The target was a post-transcriptional regulator from Erysipelotrichaceae, or possibly one domain of it. Its site was mostly helical, with some loop residues alongside, and the binder was an antibody Fv. All structures and binding outcomes here were predicted from modelled interfaces, and none was measured.

Target sequence: MNQENIVNDKDVRLALTLKTSQLKREQIKNLTYQQVVKTMKEFVWKQKTVRHVHDAINDIMSLQAATVVAYLSYCAIEKGSSMGLDKIEGVMRGDLDE

Starting Fv: VH: QVQLLQGGAGLLKPSETLSLTCAVYGGSLSDYFVSWIRQPPGKGLEWIGEITPRGTTYYNPSLESRISISVDTSKNQVFLRVRFVTAADTAVYFCSGEKIQPGSLEIMEIWGQGTMVTVSS VL: DIVMTQSPLSLPVTPGEPASISCRSSQSLSDSDGFFDLVWYLQKPGQAPHLLIYLTSFRASGVPGRFSGSGSGTDFTLKISRVEVEDVGVYYCMQYWQSQITFGQGTKLEIK

Backbone model:
Amino acid sequence: MNQENIVNDKDVRLALTLKTSQLKREQIKNLTYQQVVKTMKEFVWKQKTVRHVHDAINDIMSLQAATVVAYLSYCAIEKGSSMGLDKIEGVMRGDLDE
Amino acid sequence: QVQLLQGGAGLLKPSETLSLTCAVYGGSLSDYFVSWIRQPPGKGLEWIGEITPRGTTYYNPSLESRISISVDTSKNQVFLRVRFVTAADTAVYFCSGEKIQPGSLEIMEIWGQGTMVTVSS
Amino acid sequence: DIVMTQSPLSLPVTPGEPASISCRSSQSLSDSDGFFDLVWYLQKPGQAPHLLIYLTSFRASGVPGRFSGSGSGTDFTLKISRVEVEDVGVYYCMQYWQSQITFGQGTKLEIK
């Protein structure tokens, strides 16, 4: 199973939902499901081939808030180098409520 | 087997402070989201607040000015305090703990036995 | 601030027959591509509530297969395919939204 298809697996979707809820309740008040999915696909799994559902679930359930924040900060910096300041302030203001 | 045991005095006079405890046995408090929920006699469930594994608290806005939830991790206990009680605070008070089992993706949820609290004049 | 509305509030049922309980939220509970965070509890007489269904449709450990949950958006349903005498009690739906927990009013299931 490749990385594009693995996030469609029902158990992987369940893990993504549970982890999103956990991080939202505990550390990142405005965190969305899609932000967690992108953190896994574009940051955690960027240089890693994930072949099995159970490996994907282990990675998701081990995800730390700091990793998500690092990814979102990286994305804001990338957008800032090519976008206006007002958009960066909106992203940073609304999504990191510790 | 993880269990929650509740303690604290259940008979109060108006204006007193309600103090309840919820002790975790067979597991670590730091693994759980712990909530306090109350149920007035013959009525439905009302959420009071929660404390997260990292110690962050959230409270029902209608009660927020009068409540506090705290933890003593060395004793594996969660505490509820409700100040300035009135007859409207008469209820069975429950604590509950929730965690996710990462291997099976199951929510594990345990409840204390409940403590009847009566506020009388 | 989300209001969770259950119907019916009283549900007399003959053992062996199906039962259905509705829960409606005042605001959409959508989370695109994830599962809706809607929970069902049963409180048997004289007991604390216990978890039946989480994330709309997932049965908690030890919950019999006759219980099922469904729904999306604002409308959610708990179904019991064949009611048993042990299913008597008050059923609550519950939602976690914006750091608050909100319960429905409860549905009392009784054997008639």

Numbering runs sequentially along each chain. Binder residues are marked heavy or light, and unmarked residues belong to the target. Each mutant was built on and compared with the best design so far, the reference, initially the starting Fv.

The first mutant was heavy T56R/Y58K/I100P. Heavy T56 had grazed E26, heavy Y58 had rested against R25 and hydrogen-bonded to its backbone, and heavy I100 had contacted L18. Together, the swaps gave a severely compromised predicted affinity. No reliable pose emerged. Lysine beside R25 could be repelled, and proline could distort CDR-H3, but neither was tested alone.

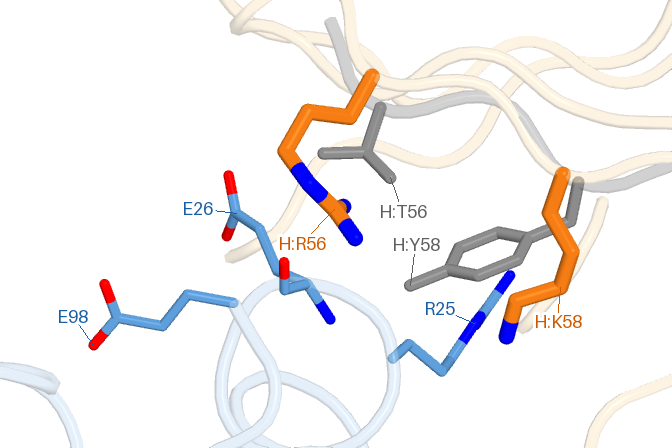
Heavy T56R/Y58K overlaid on the reference pose near R25 and E26, with old side chains gray, new ones orange and target residues blue. Each close-up shows one of several predicted models, with close polar atoms joined by dashes; the discussion ignores those that don't recur across predictions.

Heavy E98D with light D31L/D33E/G34Y changed a salt bridge to R25 and part of CDR-L1. Light D33 had hydrogen-bonded with R13, Y33 and Q34, while light D31 and G34 had brushed the surface around Y33. This left a much weaker predicted binder, with no trustworthy placement. The shorter aspartate may have fallen short of R25, or tyrosine may have crowded the light loop.

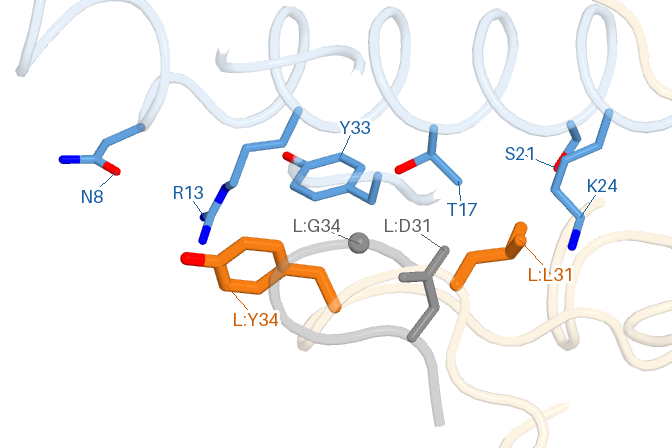
Light D31L/G34Y with R13, T17, K24 and Y33.

Next came heavy F33L/R54G/Y58D with light Y96L. Heavy F33, heavy Y58 and light Y96 had all lain against R25, with heavy F33 also reaching Q22, and heavy R54 had hydrogen-bonded to E26 and Q27. Predicted binding went down. Both leucines retained some contact with R25, but the glycine and aspartate held nothing steadily. New contacts from light S32 and W97 apparently could not offset the looser grip on R25 through Q27.

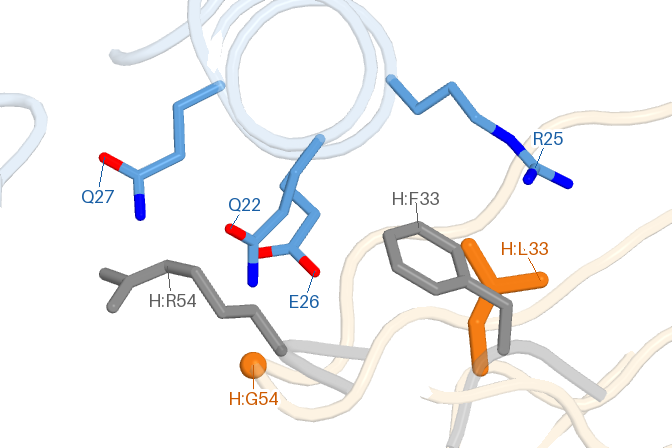
Heavy F33L/R54G with Q22, R25, E26 and Q27.

Heavy E98H with light D33N/G34K revisited the R25 salt bridge, the hydrogen bonds of light D33 and the glycine skimming R13, T17 and Y33. Computed affinity suffered badly, and the complex could not be modelled with confidence. Removing two acids and adding a lysine plausibly suited this arginine- and lysine-rich surface poorly.

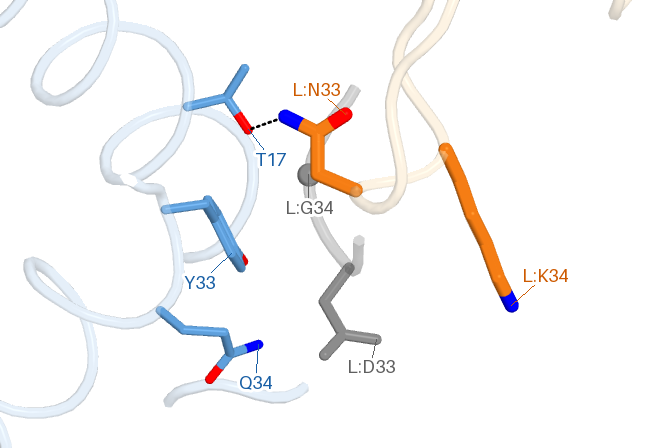
Light D33N/G34K with T17, Y33 and Q34.

In heavy P53H with light D31W/G34I/F35Y, the proline had touched E26, light D31 and G34 had made only glancing contacts, and light F35 had covered R13, L14 and T17. The result was a weaker predicted binder. Tryptophan spread over T17, T20, S21 and K24, and isoleucine met R13. However, tyrosine lacked the old backbone hydrogen bond to T17, histidine found no steady partner, and heavy R54 lost contacts with E26 and Q27. The added bulk may have shifted the whole Fv.

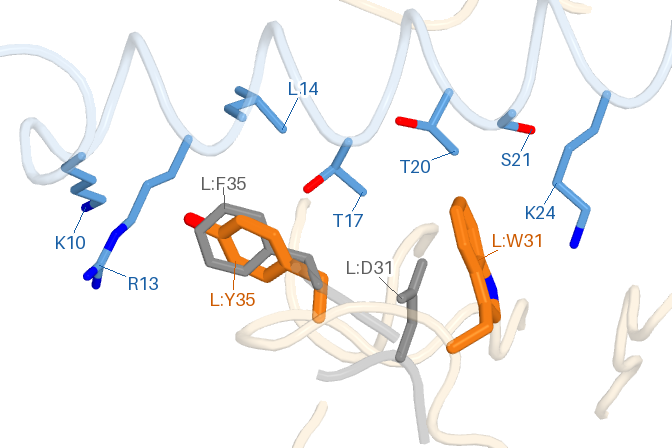
Light F35Y/D31W with R13, L14, T17, T20, S21 and K24.

Heavy F33V/L105Y with light F35Y replaced the ring beside Q22 and R25, the leucine nestled among L14, A15, L18, I57 and M61, and the ring over R13, L14 and T17. Predicted binding dropped sharply. There was no dependable pose to inspect, though tyrosine could be too large for the leucine's hydrophobic pocket.

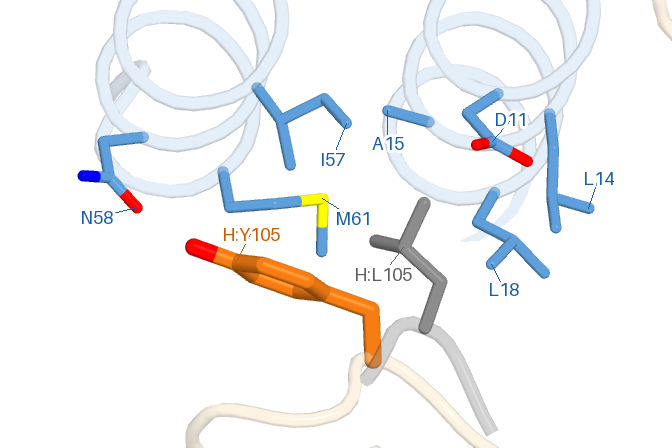
Heavy L105Y overlaid on the reference pose near L14, A15, L18, I57 and M61.

Heavy T52D/T56K/I100T/L105R altered two threonines beside E26 and two aliphatic residues against L18. The combination greatly compromised modelled affinity and left the binding mode uncertain. Arginine among hydrophobic side chains and aspartate beside a glutamate were both plausible liabilities.

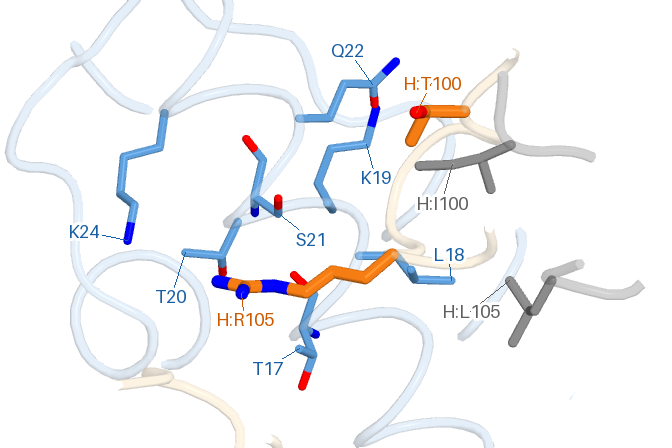
Heavy L105R/I100T overlaid on the reference pose near T17, L18 and Q22.

Heavy T52Y with light D31M/F35Q changed residues that had met E26, the edge of Y33, and the R13/L14/T17 patch, respectively. They left the Fv a far weaker binder in the prediction, without a convincing pose. Glutamine probably made a poor substitute for a broad nonpolar ring, although the other swaps could also have been responsible.

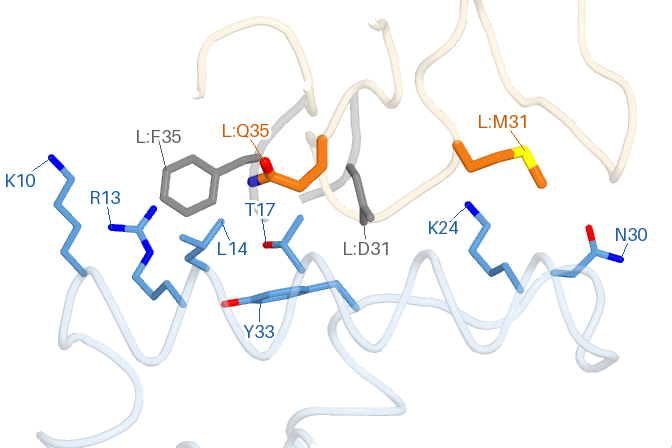
Light F35Q/D31M with R13, L14, T17 and Y33.

Another mutant paired heavy E50I/I100K with light F58Y/S99A. Heavy E50 had formed a salt bridge with R25, heavy I100 had leaned on L18, light F58 had met K10 and L14, and light S99 had grazed K29. Expected binding fell steeply, and no arrangement was credible. Losing the salt bridge and putting a charge against L18 seemed likelier causes than the milder light swaps.

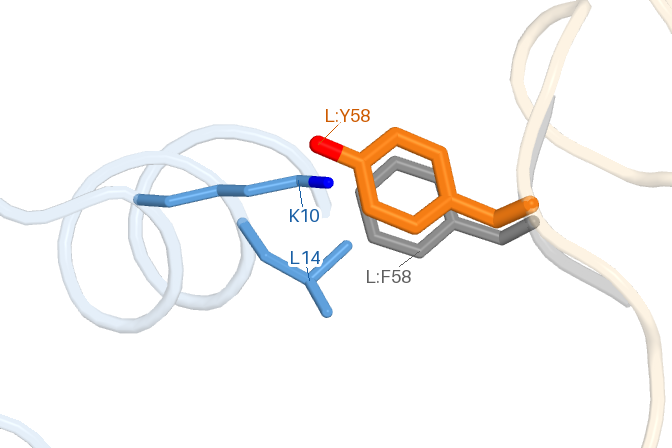
Light F58Y overlaid on the reference pose near K10 and L14.

Heavy Y58N, on its own, replaced the tyrosine that had lain against R25 and hydrogen-bonded to its backbone. It gave an improved predicted affinity and became the reference. Asparagine kept the hydrogen bond without the ring's packing, while heavy P53 lost touch with E26. The contacts did not explain the gain, but they suggested that a compact, neutral hydrogen-bonding group was enough here.

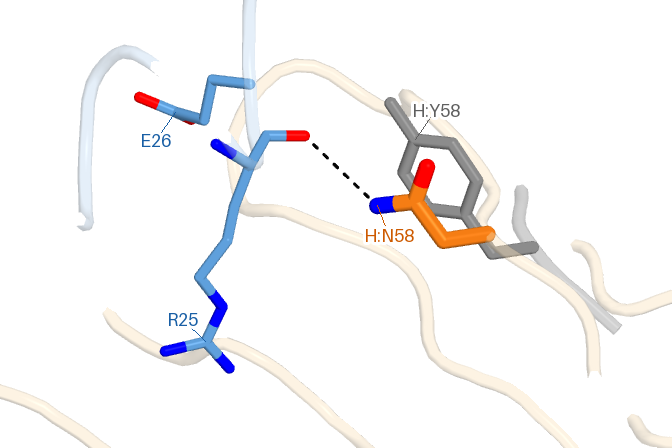
Heavy Y58N with R25 and E26.

Heavy T56R was then combined with light S32G/G34A/Y96A. In this reference, heavy T56 had hydrogen-bonded to the E26 backbone and light S32 to Q34, light G34 had skimmed the surface, and light Y96 had contacted R25. The swaps made a stronger predicted binder and were all carried forward. Arginine lay against E26 without the hydrogen bond, light A34 met Y33, and light G32 and A96 had no steady partners. Light W97 gained a backbone hydrogen bond to K24, and heavy P53 returned to E26. A small methyl group against Y33 and a positive charge near E26 may have helped, though neither was isolated. Heavy T56R alone was therefore unlikely to explain the first mutant's result.

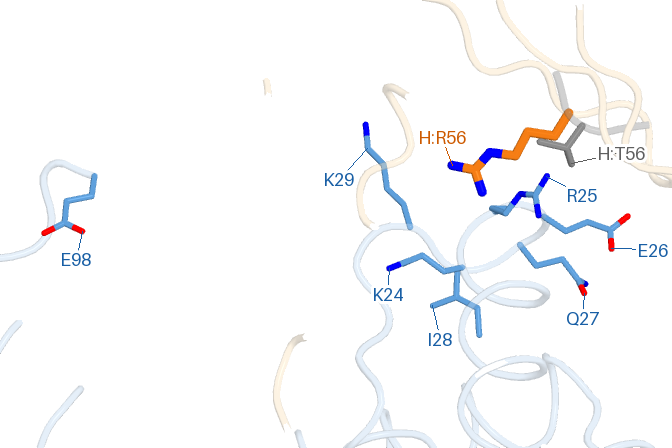
Heavy T56R with R25, E26, Q27 and K29.

Heavy T52H/R54L/L105F swapped two residues against E26, the arginine also reaching Q27, along with the pocket leucine. Modelled binding went far down, and the Fv could not be placed reliably. As with tyrosine, a ring may have overfilled the pocket, and leucine could not supply arginine's polar side-chain interactions.

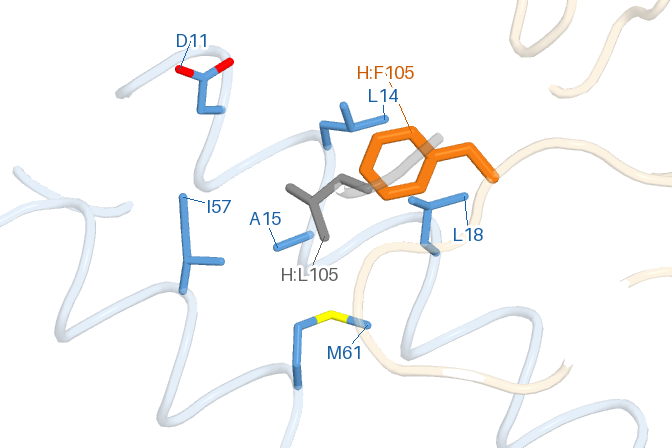
Heavy L105F overlaid on the reference pose near L14, A15, L18, I57 and M61.

Heavy P53R/E98L/L105I with light Q98R changed the proline against E26, an acid paired with R25, the pocket leucine and a glutamine with no steady contact. Predicted affinity was heavily compromised. Heavy R53 gained a salt bridge to E26, but heavy L98 only brushed R25, and light R98 remained unengaged. Heavy I105 touched D11, L14, A15 and L18 while missing I57 and M61, and heavy I100 lost L18. The new ion pair apparently could not repay the lost one and the shallower packing.

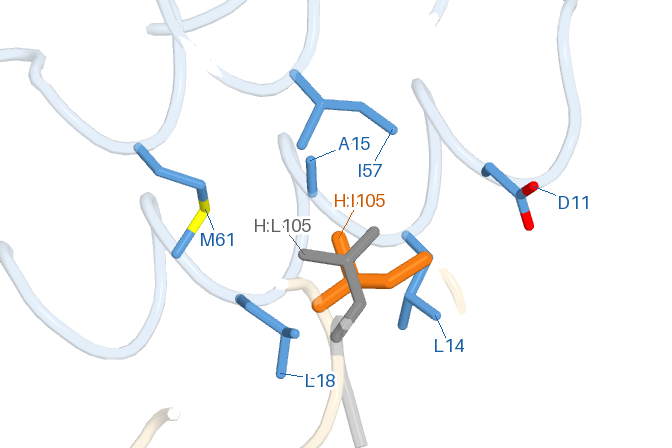
Heavy L105I with D11, L14, A15, L18, I57 and M61.

Light D31I removed an aspartate that by now had settled against Y33 and hydrogen-bonded to its backbone. This single swap left a much weaker predicted binder. Isoleucine touched T17 instead, while heavy F33 and P53 lost E26 and heavy I107 lost L18. The aspartate probably helped position the entire Fv through a bond that a hydrocarbon side chain cannot make, consistent with the earlier mutants carrying leucine, tryptophan or methionine there.

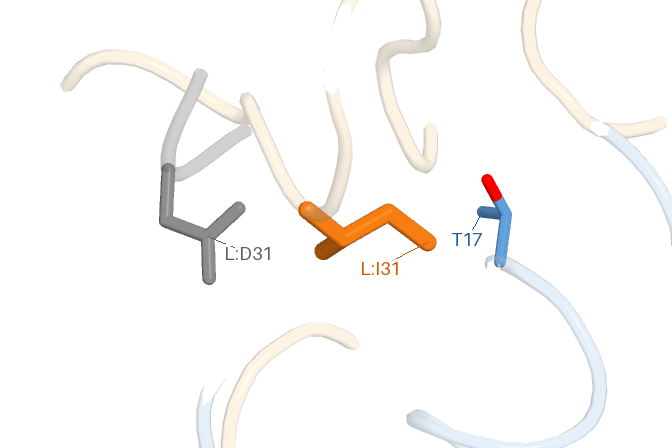
Light D31I near T17, with the old binder overlaid on the new pose.

Heavy P102A/E109V with light F36D involved no steady target contacts in the reference, although the proline had touched M61 in the starting design. Predicted binding went up, and this became the reference. None of the new residues engaged the target steadily either, so direct contacts offered no explanation. An effect on loop shape was possible.

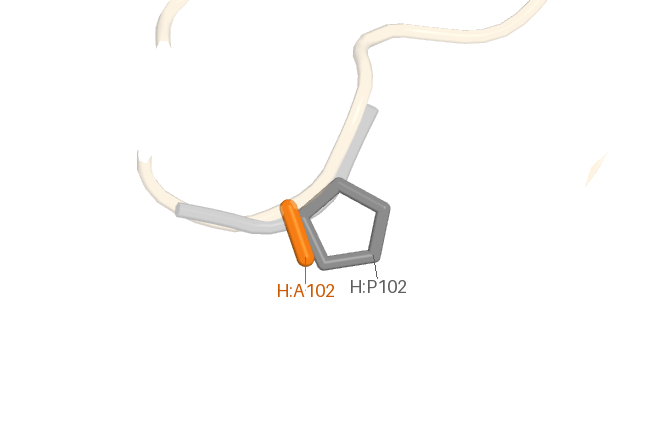
Heavy P102A, with no target residue close enough to be drawn.

Light A34L/F35S/F58L replaced the alanine against T17 and Y33, the ring spanning K10, R13, L14 and T17, and the ring beside K10 and L14. Computed affinity was greatly reduced. Light L34 kept the alanine's partners, but serine only grazed T17 and light L58 retained just L14. Light D31 traded its hold on Y33 for a salt bridge with K24. Losing aromatic coverage of the helix and displacing that aspartate were the likely costs.

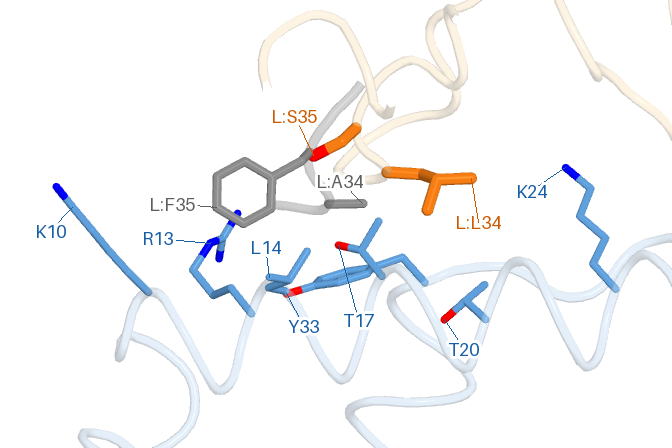
Light A34L/F35S with K10, R13, L14, T17 and Y33.

Heavy P53G removed the proline resting against E26. It left an about equally good predicted binder, and the reference was kept. Glycine made no steady contact, heavy R56 moved from E26 to hydrogen-bond with the K24 backbone, and heavy I100 and L105 picked up Q22 and D11. The proline's contact seemed dispensable, perhaps because other residues adjusted.

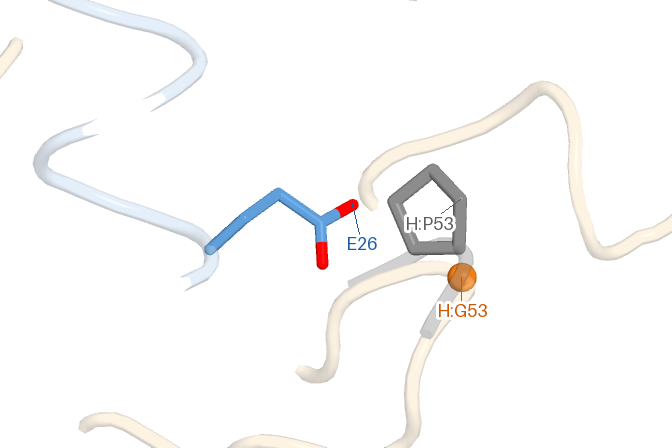
Heavy P53G with E26.

The best design overall carried heavy T56R/Y58N/P102A/E109V and light S32G/G34A/F36D/Y96A. It had a confidently modelled interface and was predicted to bind far better than the starting Fv.

Final Fv: VH: QVQLLQGGAGLLKPSETLSLTCAVYGGSLSDYFVSWIRQPPGKGLEWIGEITPRGRTNYNPSLESRISISVDTSKNQVFLRVRFVTAADTAVYFCSGEKIQAGSLEIMVIWGQGTMVTVSS VL: DIVMTQSPLSLPVTPGEPASISCRSSQSLSDGDAFDDLVWYLQKPGQAPHLLIYLTSFRASGVPGRFSGSGSGTDFTLKISRVEVEDVGVYYCMQAWQSQITFGQGTKLEIK

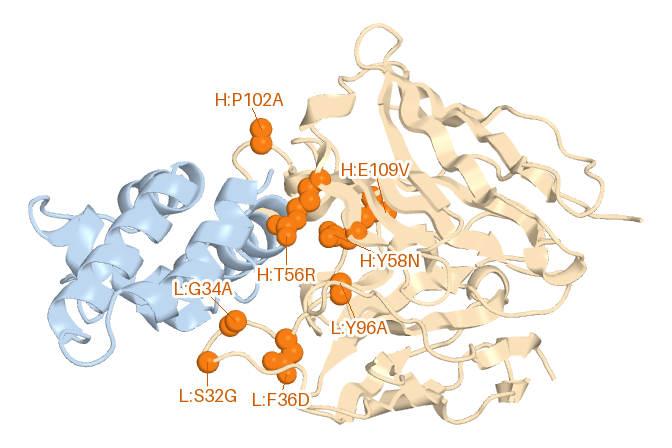
The final complex, with the target pale blue, the binder pale orange and side chains that differ from the start as orange spheres.

For this target, the predictions favored hydrophobic coverage of the helix bearing L14 and L18, flanked by polar anchors. That meant leucine at heavy 105 reaching I57 and M61, isoleucines at heavy 100 and 107 against L18, and light F35, L55 and F58 spread from K10 to L18. Around R25, they favored glutamates at heavy 50 and 98, phenylalanine at heavy 33 and asparagine over tyrosine at heavy 58. Heavy R54 complemented E26 and Q27. Near Y33, the preferred arrangement was aspartate at light 31 and 33, with a small residue at light 34.

The predictions most clearly disfavored a hydrophobic replacement for light D31. Rings or charge at heavy 105, bulk at light 34, and loss of the R25 salt bridges or light F35 also looked worth avoiding, although those swaps were only tested in combinations.